The target is acetoacetate decarboxylase from a Gemmatimonadota bacterium.

Target sequence: MPGDRGHYYFNHGLSCLFEMPTSVARRLVPSHLQPLEVQHERSVLSVTAFDFFGGDGGVFQELVLSVLVPPLVKPGDPLPKAGLYPFVVATSTEVGRREGVDRWKLPHLMQDVEVVFTEGDSQISAAASADGEPILELIATSHRFEPTELLFHAFMCDAGGSYKADLTMRGASYSEHEFERGSLVIHPHEMTDGLTRDEIADTPFREQWMKKGVEVFAPLEAI

Starting minibinder: MRLFRYLRFPLAILINSLLVSDDFEEYKNSPAFRKNLKEYLEDDFELFEFLRALGYDKKTLDEAVEFIIELAEQRQKEREKEKK

Predicted starting complex, target first:
Amino acid sequence: MPGDRGHYYFNHGLSCLFEMPTSVARRLVPSHLQPLEVQHERSVLSVTAFDFFGGDGGVFQELVLSVLVPPLVKPGDPLPKAGLYPFVVATSTEVGRREGVDRWKLPHLMQDVEVVFTEGDSQISAAASADGEPILELIATSHRFEPTELLFHAFMCDAGGSYKADLTMRGASYSEHEFERGSLVIHPHEMTDGLTRDEIADTPFREQWMKKGVEVFAPLEAI
Amino acid sequence: MRLFRYLRFPLAILINSLLVSDDFEEYKNSPAFRKNLKEYLEDDFELFEFLRALGYDKKTLDEAVEFIIELAEQRQKEREKEKK
């Protein structure tokens, strides 16, 4: 339980990256972390959604909004794709929320989100809502499947300190195409507070769709 | 170099991630780091396609690693100018 790896198996895992102003990202990130700047004053929003069908939290849906932050690069360690600071998380179940809060110190907002995944011929959508109120819609485009393993550094904090976890995602990935063609629609909602639609890009510059995958959290490390 | 002005966000994520570590000057020549960077470049499809457009391939990945390190060094100098 605590101190062990967490394993969360999903049918769909969508993660898309959107350009945002660094000033917006700065307001979402605690003072000990800095948003990653990909260009002067330009940072990155990550929108991630899962439909977990098993593992340590059981069966639940999850929506995660993150700002990209610099990972901890060490010469002898594999290079992560990015560092992530999840600034707000929503789950569809109380058990899923307790798993994230108690074990990973994730900043949970609610436990009654619904994320509906609709797979079409050339794209997949994830529509998130709570009590009938829309939160956001995310579209990723489908491409050829390839076996993929991605490493990230996830950063969390609480009153007791700051932490990092190695986050590994394995699955068949849909991320190959000539241009990013997915989309993001943000609705007014408590979860999207601080995200101004006219400042956030609505077309991703990178999109990932993994099918039948696993998300593996390594134990938290104090930093 | 003006490559950082293009919208190559996967490359920009890599370059700027390397520069946040205070240790970049110490590890940029480490064999372990260079091996891991080479694997990173080979395994990232979009980034590898970018490198292929520049004329690199699997046989010249060591040269691609040198290119990435040079881009990081140039970005580091640009950041120092922005602070002033």

All structures and binding outcomes here are computational predictions, and none was measured.

The first candidate combined L3R and N16Q, and its predicted interaction with the target benefited. On the binder's first helix, Asn16 had hydrogen-bonded to the backbone of target Glu37, whereas the longer Gln16 lay against target Leu36. Binder Tyr6 also picked up target Phe205, and binder Ile13 reached target Val38. Position 3 made no lasting contact either way, so Gln16 seemed the likelier contributor, though it was not tested alone. This design became the incumbent.

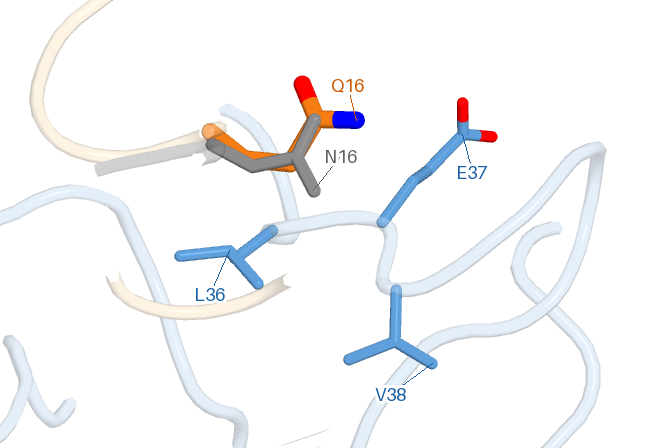
N16Q, with the old side chain gray, the new one orange, and target Leu36, Glu37 and Val38 blue. Throughout, dashed lines are the polar contacts of just the one model drawn; a bond that most other predictions lack is treated as absent in the text.

For Y6W, L14Y and E78A, modelling indicated severely impaired binding. Of the three original binder residues, only Tyr6 had steadily touched the target, at Phe205. The candidate could not be placed reliably, so there were no new contacts to explain the loss.

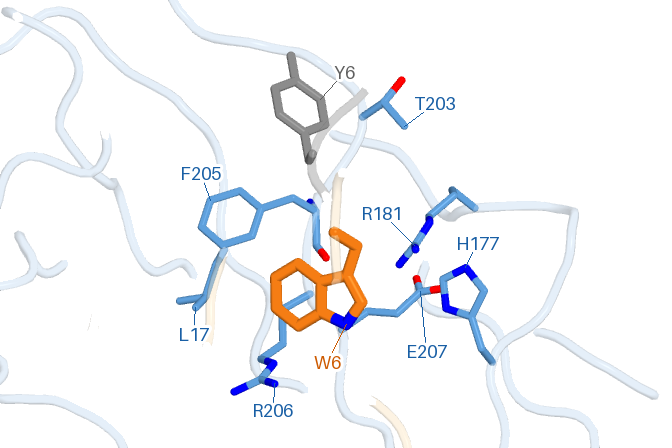
Y6W overlaid on the earlier pose, near target His177, Phe205 and Arg206.

Relative to the incumbent, Y6W with R8D was predicted to bind far worse. Binder Asp8 gained a hydrogen bond to target Gln39, but Trp6 lost the tyrosine's hold on target Phe205. The binder shifted, bringing its Phe4 onto the target and taking its Ile13 off target Val38. The new contacts apparently did not repay the rearrangement.

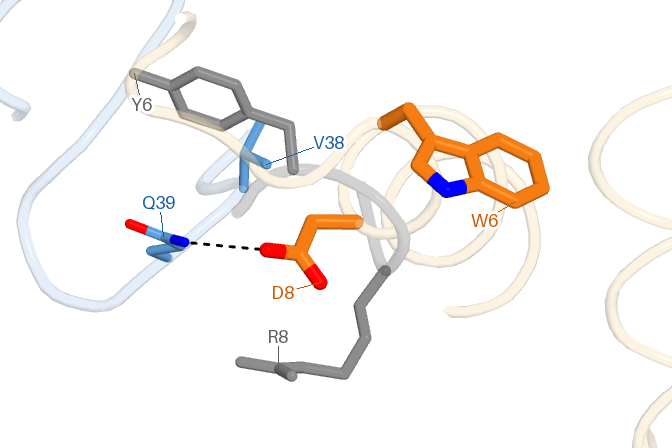
Y6W and R8D, with the old binder overlaid on the new pose, beside target Val38 and Gln39.

F4Y, A12K and I13L left a weaker binder in the prediction. Binder Tyr4 hydrogen-bonded to the backbone of target Val38, and Lys12 traded alanine's packing on that valine for a hydrogen bond to target Gln39. Binder Leu13 kept target Val38 and Leu68 but lost Leu36 and Phe205. The added polar bonds may have been worth less than the lost hydrophobic packing.

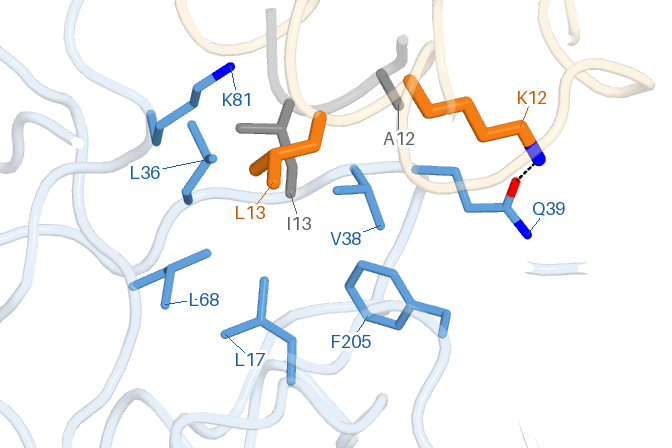
I13L and A12K among target Leu36, Val38, Gln39, Leu68 and Phe205.

The computed effect of Y6F, I13Q and E49Y was unfavorable. Lacking the hydroxyl, binder Phe6 only grazed target His177 and Phe205. Binder Gln13 hydrogen-bonded to target Arg206 and the Lys81 backbone, but of isoleucine's hydrophobic partners it retained only Leu68. An amide is costly to bury in such greasy surroundings, which may have contributed. Binder position 49 stayed out of contact.

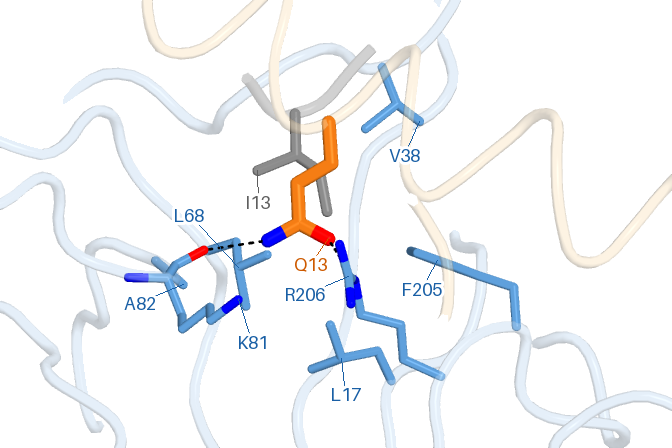
I13Q with target Leu68, Lys81, Phe205 and Arg206.

With F4M and Y6W, the binder was expected to bind less tightly. Its position 4 had no stable partner before or after, while Trp6 kept target Phe205 and added Arg181 and Pro204. The larger ring touched more of the target, so the contacts did not explain the decline.

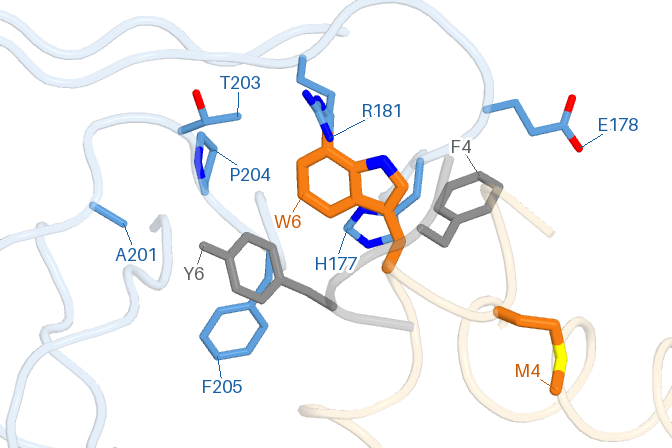
Y6W and F4M, shown with target Arg181, Pro204 and Phe205.

With F9K, L37S and E46R, the modelled interaction suffered badly, and no dependable pose emerged. Binder Phe9 had rested on target Glu19, Val38 and Phe205, and binder Leu37 on target Leu79, while binder Glu46 had formed salt bridges with target Arg181 and Arg206. Removing hydrophobic anchors and reversing a charge beside arginines could each have done harm.

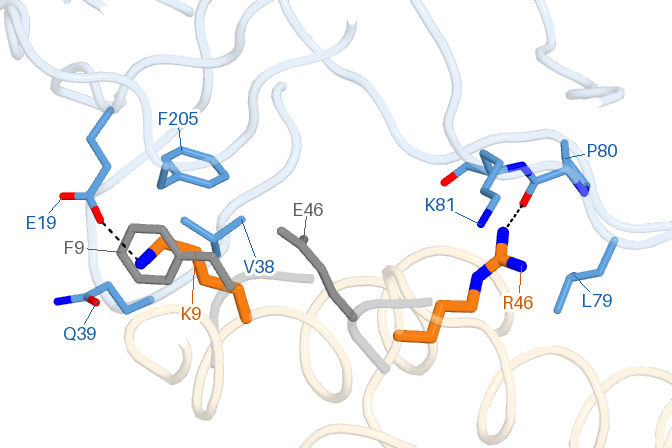
F9K and E46R, shown with target Glu19, Val38, Lys81 and Phe205.

Compared with the incumbent, F4M, P10E and I13T together were predicted to bind better. Binder Met4 made no steady contact, and Glu10 gave up proline's contact with target Arg206. The smaller Thr13 left isoleucine's hydrophobic cluster for target Pro71. The pose shifted, setting binder Arg5, Tyr6 and Arg8 against target Phe205, Arg206 and Val38, respectively, although hydrogen bonds to the target's Pro75 backbone were lost. Binder Phe9 now lay among target Leu17, Leu36, Val38, Leu68 and Phe205, largely the former partners of Ile13. This reseating plausibly explained the gain, but no single mutation could be credited. All three were carried forward in the new incumbent.

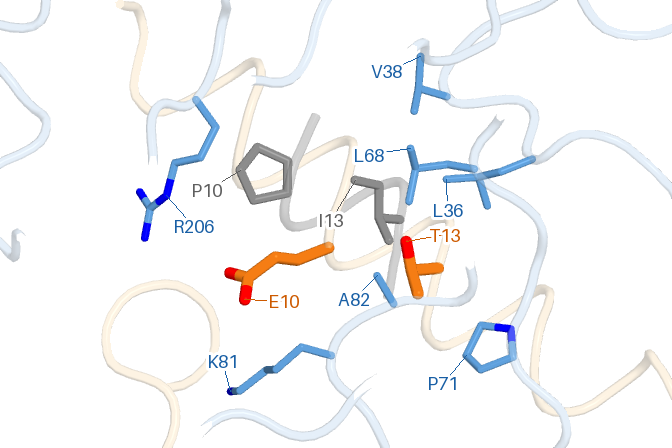
I13T and P10E with target Leu36, Val38, Leu68, Pro71 and Arg206.

Y6Q and L14T made for a much weaker predicted binder. Binder Gln6 touched target His177 and Arg206 but lost Phe205, presumably for want of an aromatic face. Binder Thr14 lost leucine's faint contact with target Leu79. Farther along, binder Ala12, Leu18 and Val20 came away from target Val38, Val73 and Leu72.

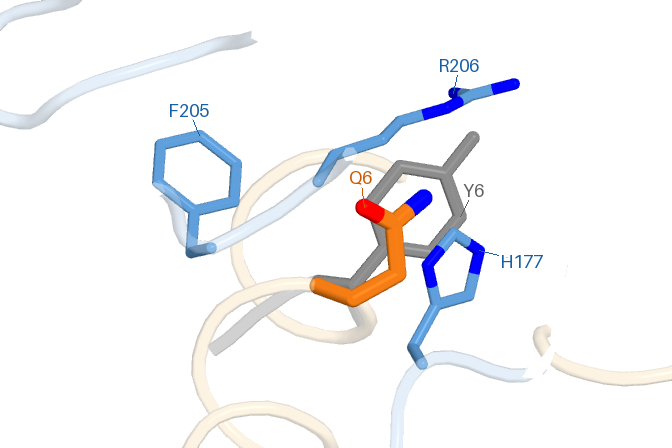
Y6Q beside target His177, Phe205 and Arg206.

L14Y, N36S and L47F had a strongly unfavorable computed effect. Asn36, on the binder's third helix, had hydrogen-bonded to the backbone of target loop residues Gly76 and Asp77, whereas the shorter serine merely brushed Asp77. Binder Tyr14 settled on target Leu79 and position 47 remained without a partner, while packing on target Val38, Leu72 and Val73 thinned.

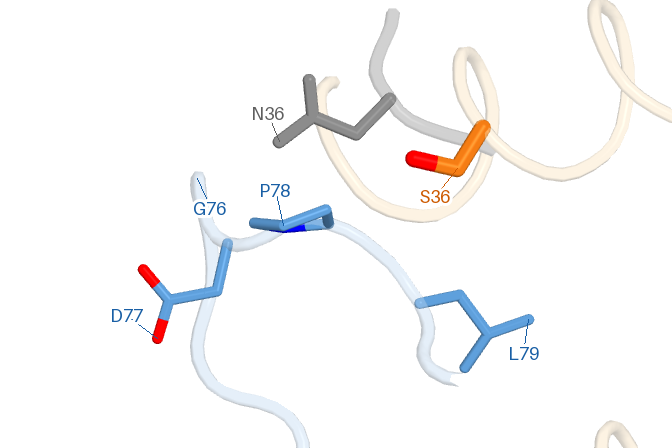
N36S beside the target loop from Gly76 to Leu79.

With Y6W and N36S, binding was expected to be far less tight. Binder Trp6 kept target Arg206 but not Phe205, and Ser36 kept the backbone bond to target Asp77 but not Gly76. A new salt bridge from binder Glu10 to target Lys81 apparently could not offset loosening at both sites.

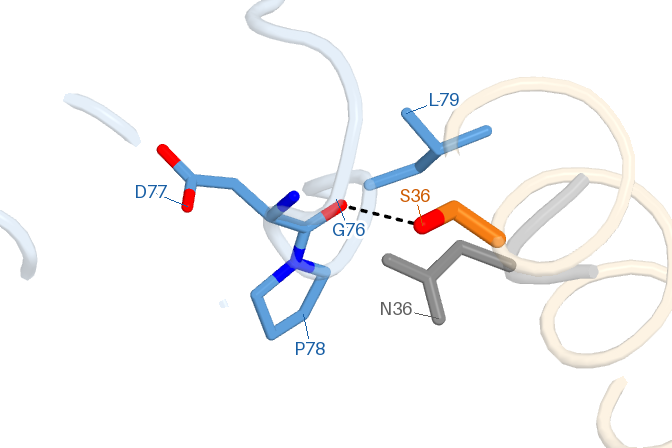
N36S with target Gly76, Asp77, Pro78 and Leu79.

The predicted interaction suffered heavily with L14Y and N36S. Both new side chains leaned on target Leu79, but asparagine's bonds to the loop backbone were gone, and binder Arg8 and Ala12 left target Val38. L47F was therefore not needed for a large loss, though the blame could not be divided between the remaining pair.

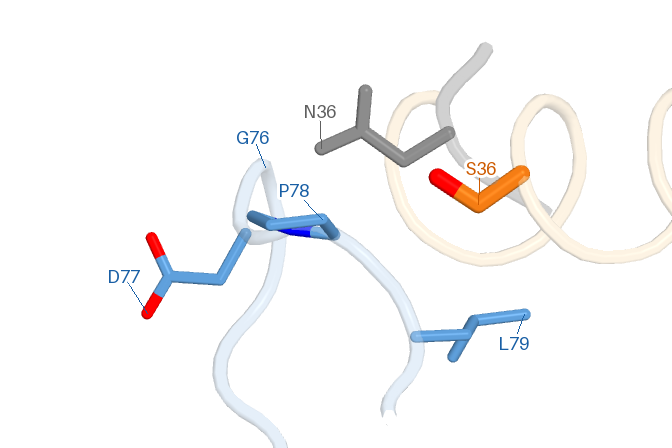
N36S near target Gly76, Asp77 and Leu79.

For R2H and F9I, the calculation gave greatly impaired binding. Binder His2 gained a hydrogen bond to the backbone of target Pro204 and firmer contact with Phe205. Binder Ile9 touched target Val38, Val44 and Phe205 but lost Leu17, Leu36 and Leu68, suggesting that a short, branched side chain could not fill the space the ring had occupied.

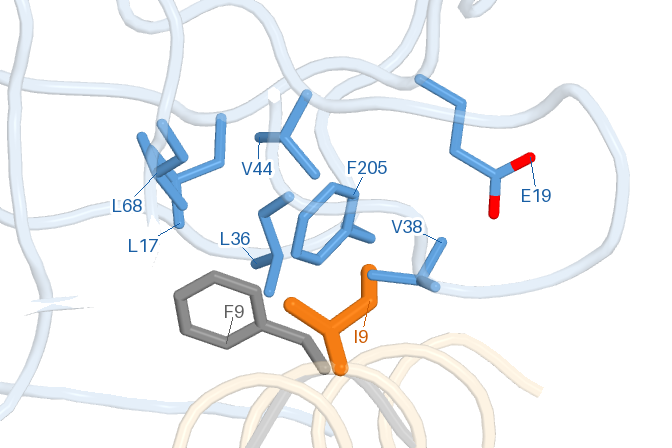
F9I among target Leu17, Leu36, Val38, Val44, Leu68 and Phe205.

Against the incumbent, R3H, F9E and S17M were predicted to bind worse. Binder Glu9 formed a salt bridge with target Arg206 but abandoned the same leucines, which a carboxylate would suit poorly. Binder Met17 added target Leu79 and Pro80 to serine's contact with Pro71, and His3 lost a marginal contact with target Glu178. The added contacts may have cushioned the loss of the ring.

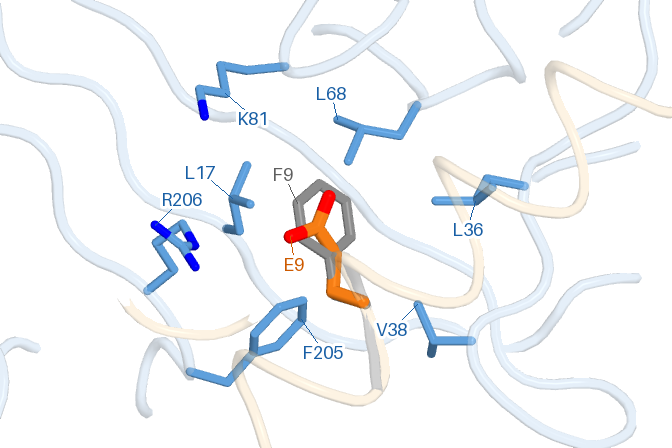
F9E with target Leu17, Leu36, Val38, Leu68, Phe205 and Arg206.

F9L and R79S left the binder weaker in the model. Binder position 79 had no steady contact in either form, while Leu9 retained only target Val38. That pointed to position 9, where hydrophobicity without phenylalanine's size and flat shape seemed insufficient, even though binder Tyr6 gained contacts with target His177 and Glu180.

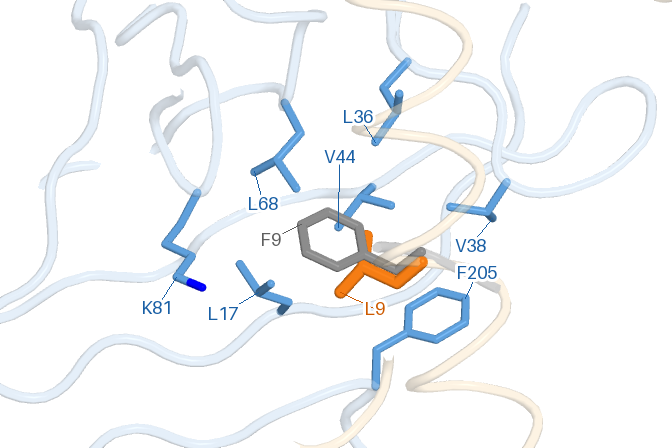
F9L among target Leu17, Leu36, Val38, Leu68 and Phe205.

The predicted effect of Y6W, L7P and N36S was unfavorable. Binder Trp6 held neither target Phe205 nor Arg206, and Ser36 bonded only to the backbone of target Asp77. Binder position 7 had no stable target contact, but proline could have disturbed the first helix, whose Arg5, Arg8 and Ala12 all lost contacts. Why this candidate lost less than Y6W and N36S alone was not evident.

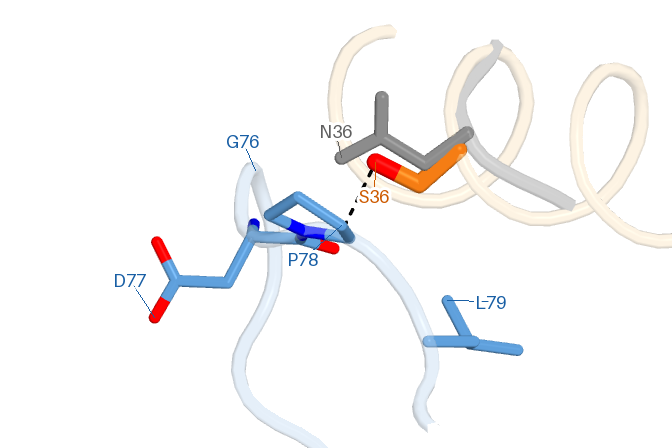
N36S alongside target residues Gly76 through Leu79.

The best design overall was the eighth candidate, carrying L3R, F4M, P10E, I13T and N16Q. It was predicted to bind far better than the starting design, with a confidently modelled interface.

Final sequence: MRRMRYLRFELATLIQSLLVSDDFEEYKNSPAFRKNLKEYLEDDFELFEFLRALGYDKKTLDEAVEFIIELAEQRQKEREKEKK

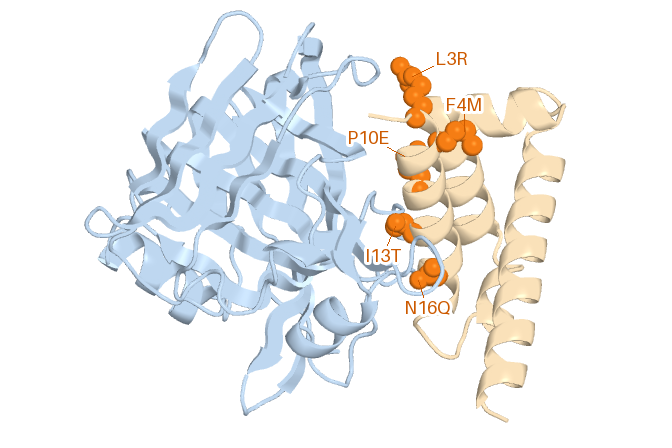
The final complex, with the target pale blue, the binder pale orange and side chains that differ from the start as orange spheres.

The predictions favored a first helix anchored by aromatic residues: binder Phe9 in the hydrophobic patch of target Leu17, Leu36, Val38, Leu68 and Phe205, and binder Tyr6 against target Phe205 and Arg206. Around them, the best binder had Arg5 on target Phe205, Arg8 and a small Ala12 on target Val38, and compact Thr13 and Ser17 on target Pro71. Its Gln16 both packed on target Leu36 and Pro70 and bonded to the Glu37 backbone. Thr13 and Gln16 arrived with other mutations, so their individual worth remained uncertain.

Along the target loop from Pro70 to Lys81, the favored binder offered hydrophobic and aromatic side chains at Leu18, Val20, Tyr27, Phe33 and Tyr40, plus an amide at Asn36 that reached the backbone of target Gly76 and Asp77. The acidic binder residues Asp44 and Glu46 met target Lys81 and Arg206.

The predictions disfavored every candidate that replaced binder Phe9 or Tyr6, even with another hydrophobic residue, as well as those that shortened Asn36, altered Leu14 or reversed the charge of Glu46, although none of these changes was tested alone. New hydrogen bonds or salt bridges generally did not rescue predicted binding when hydrophobic packing was given up.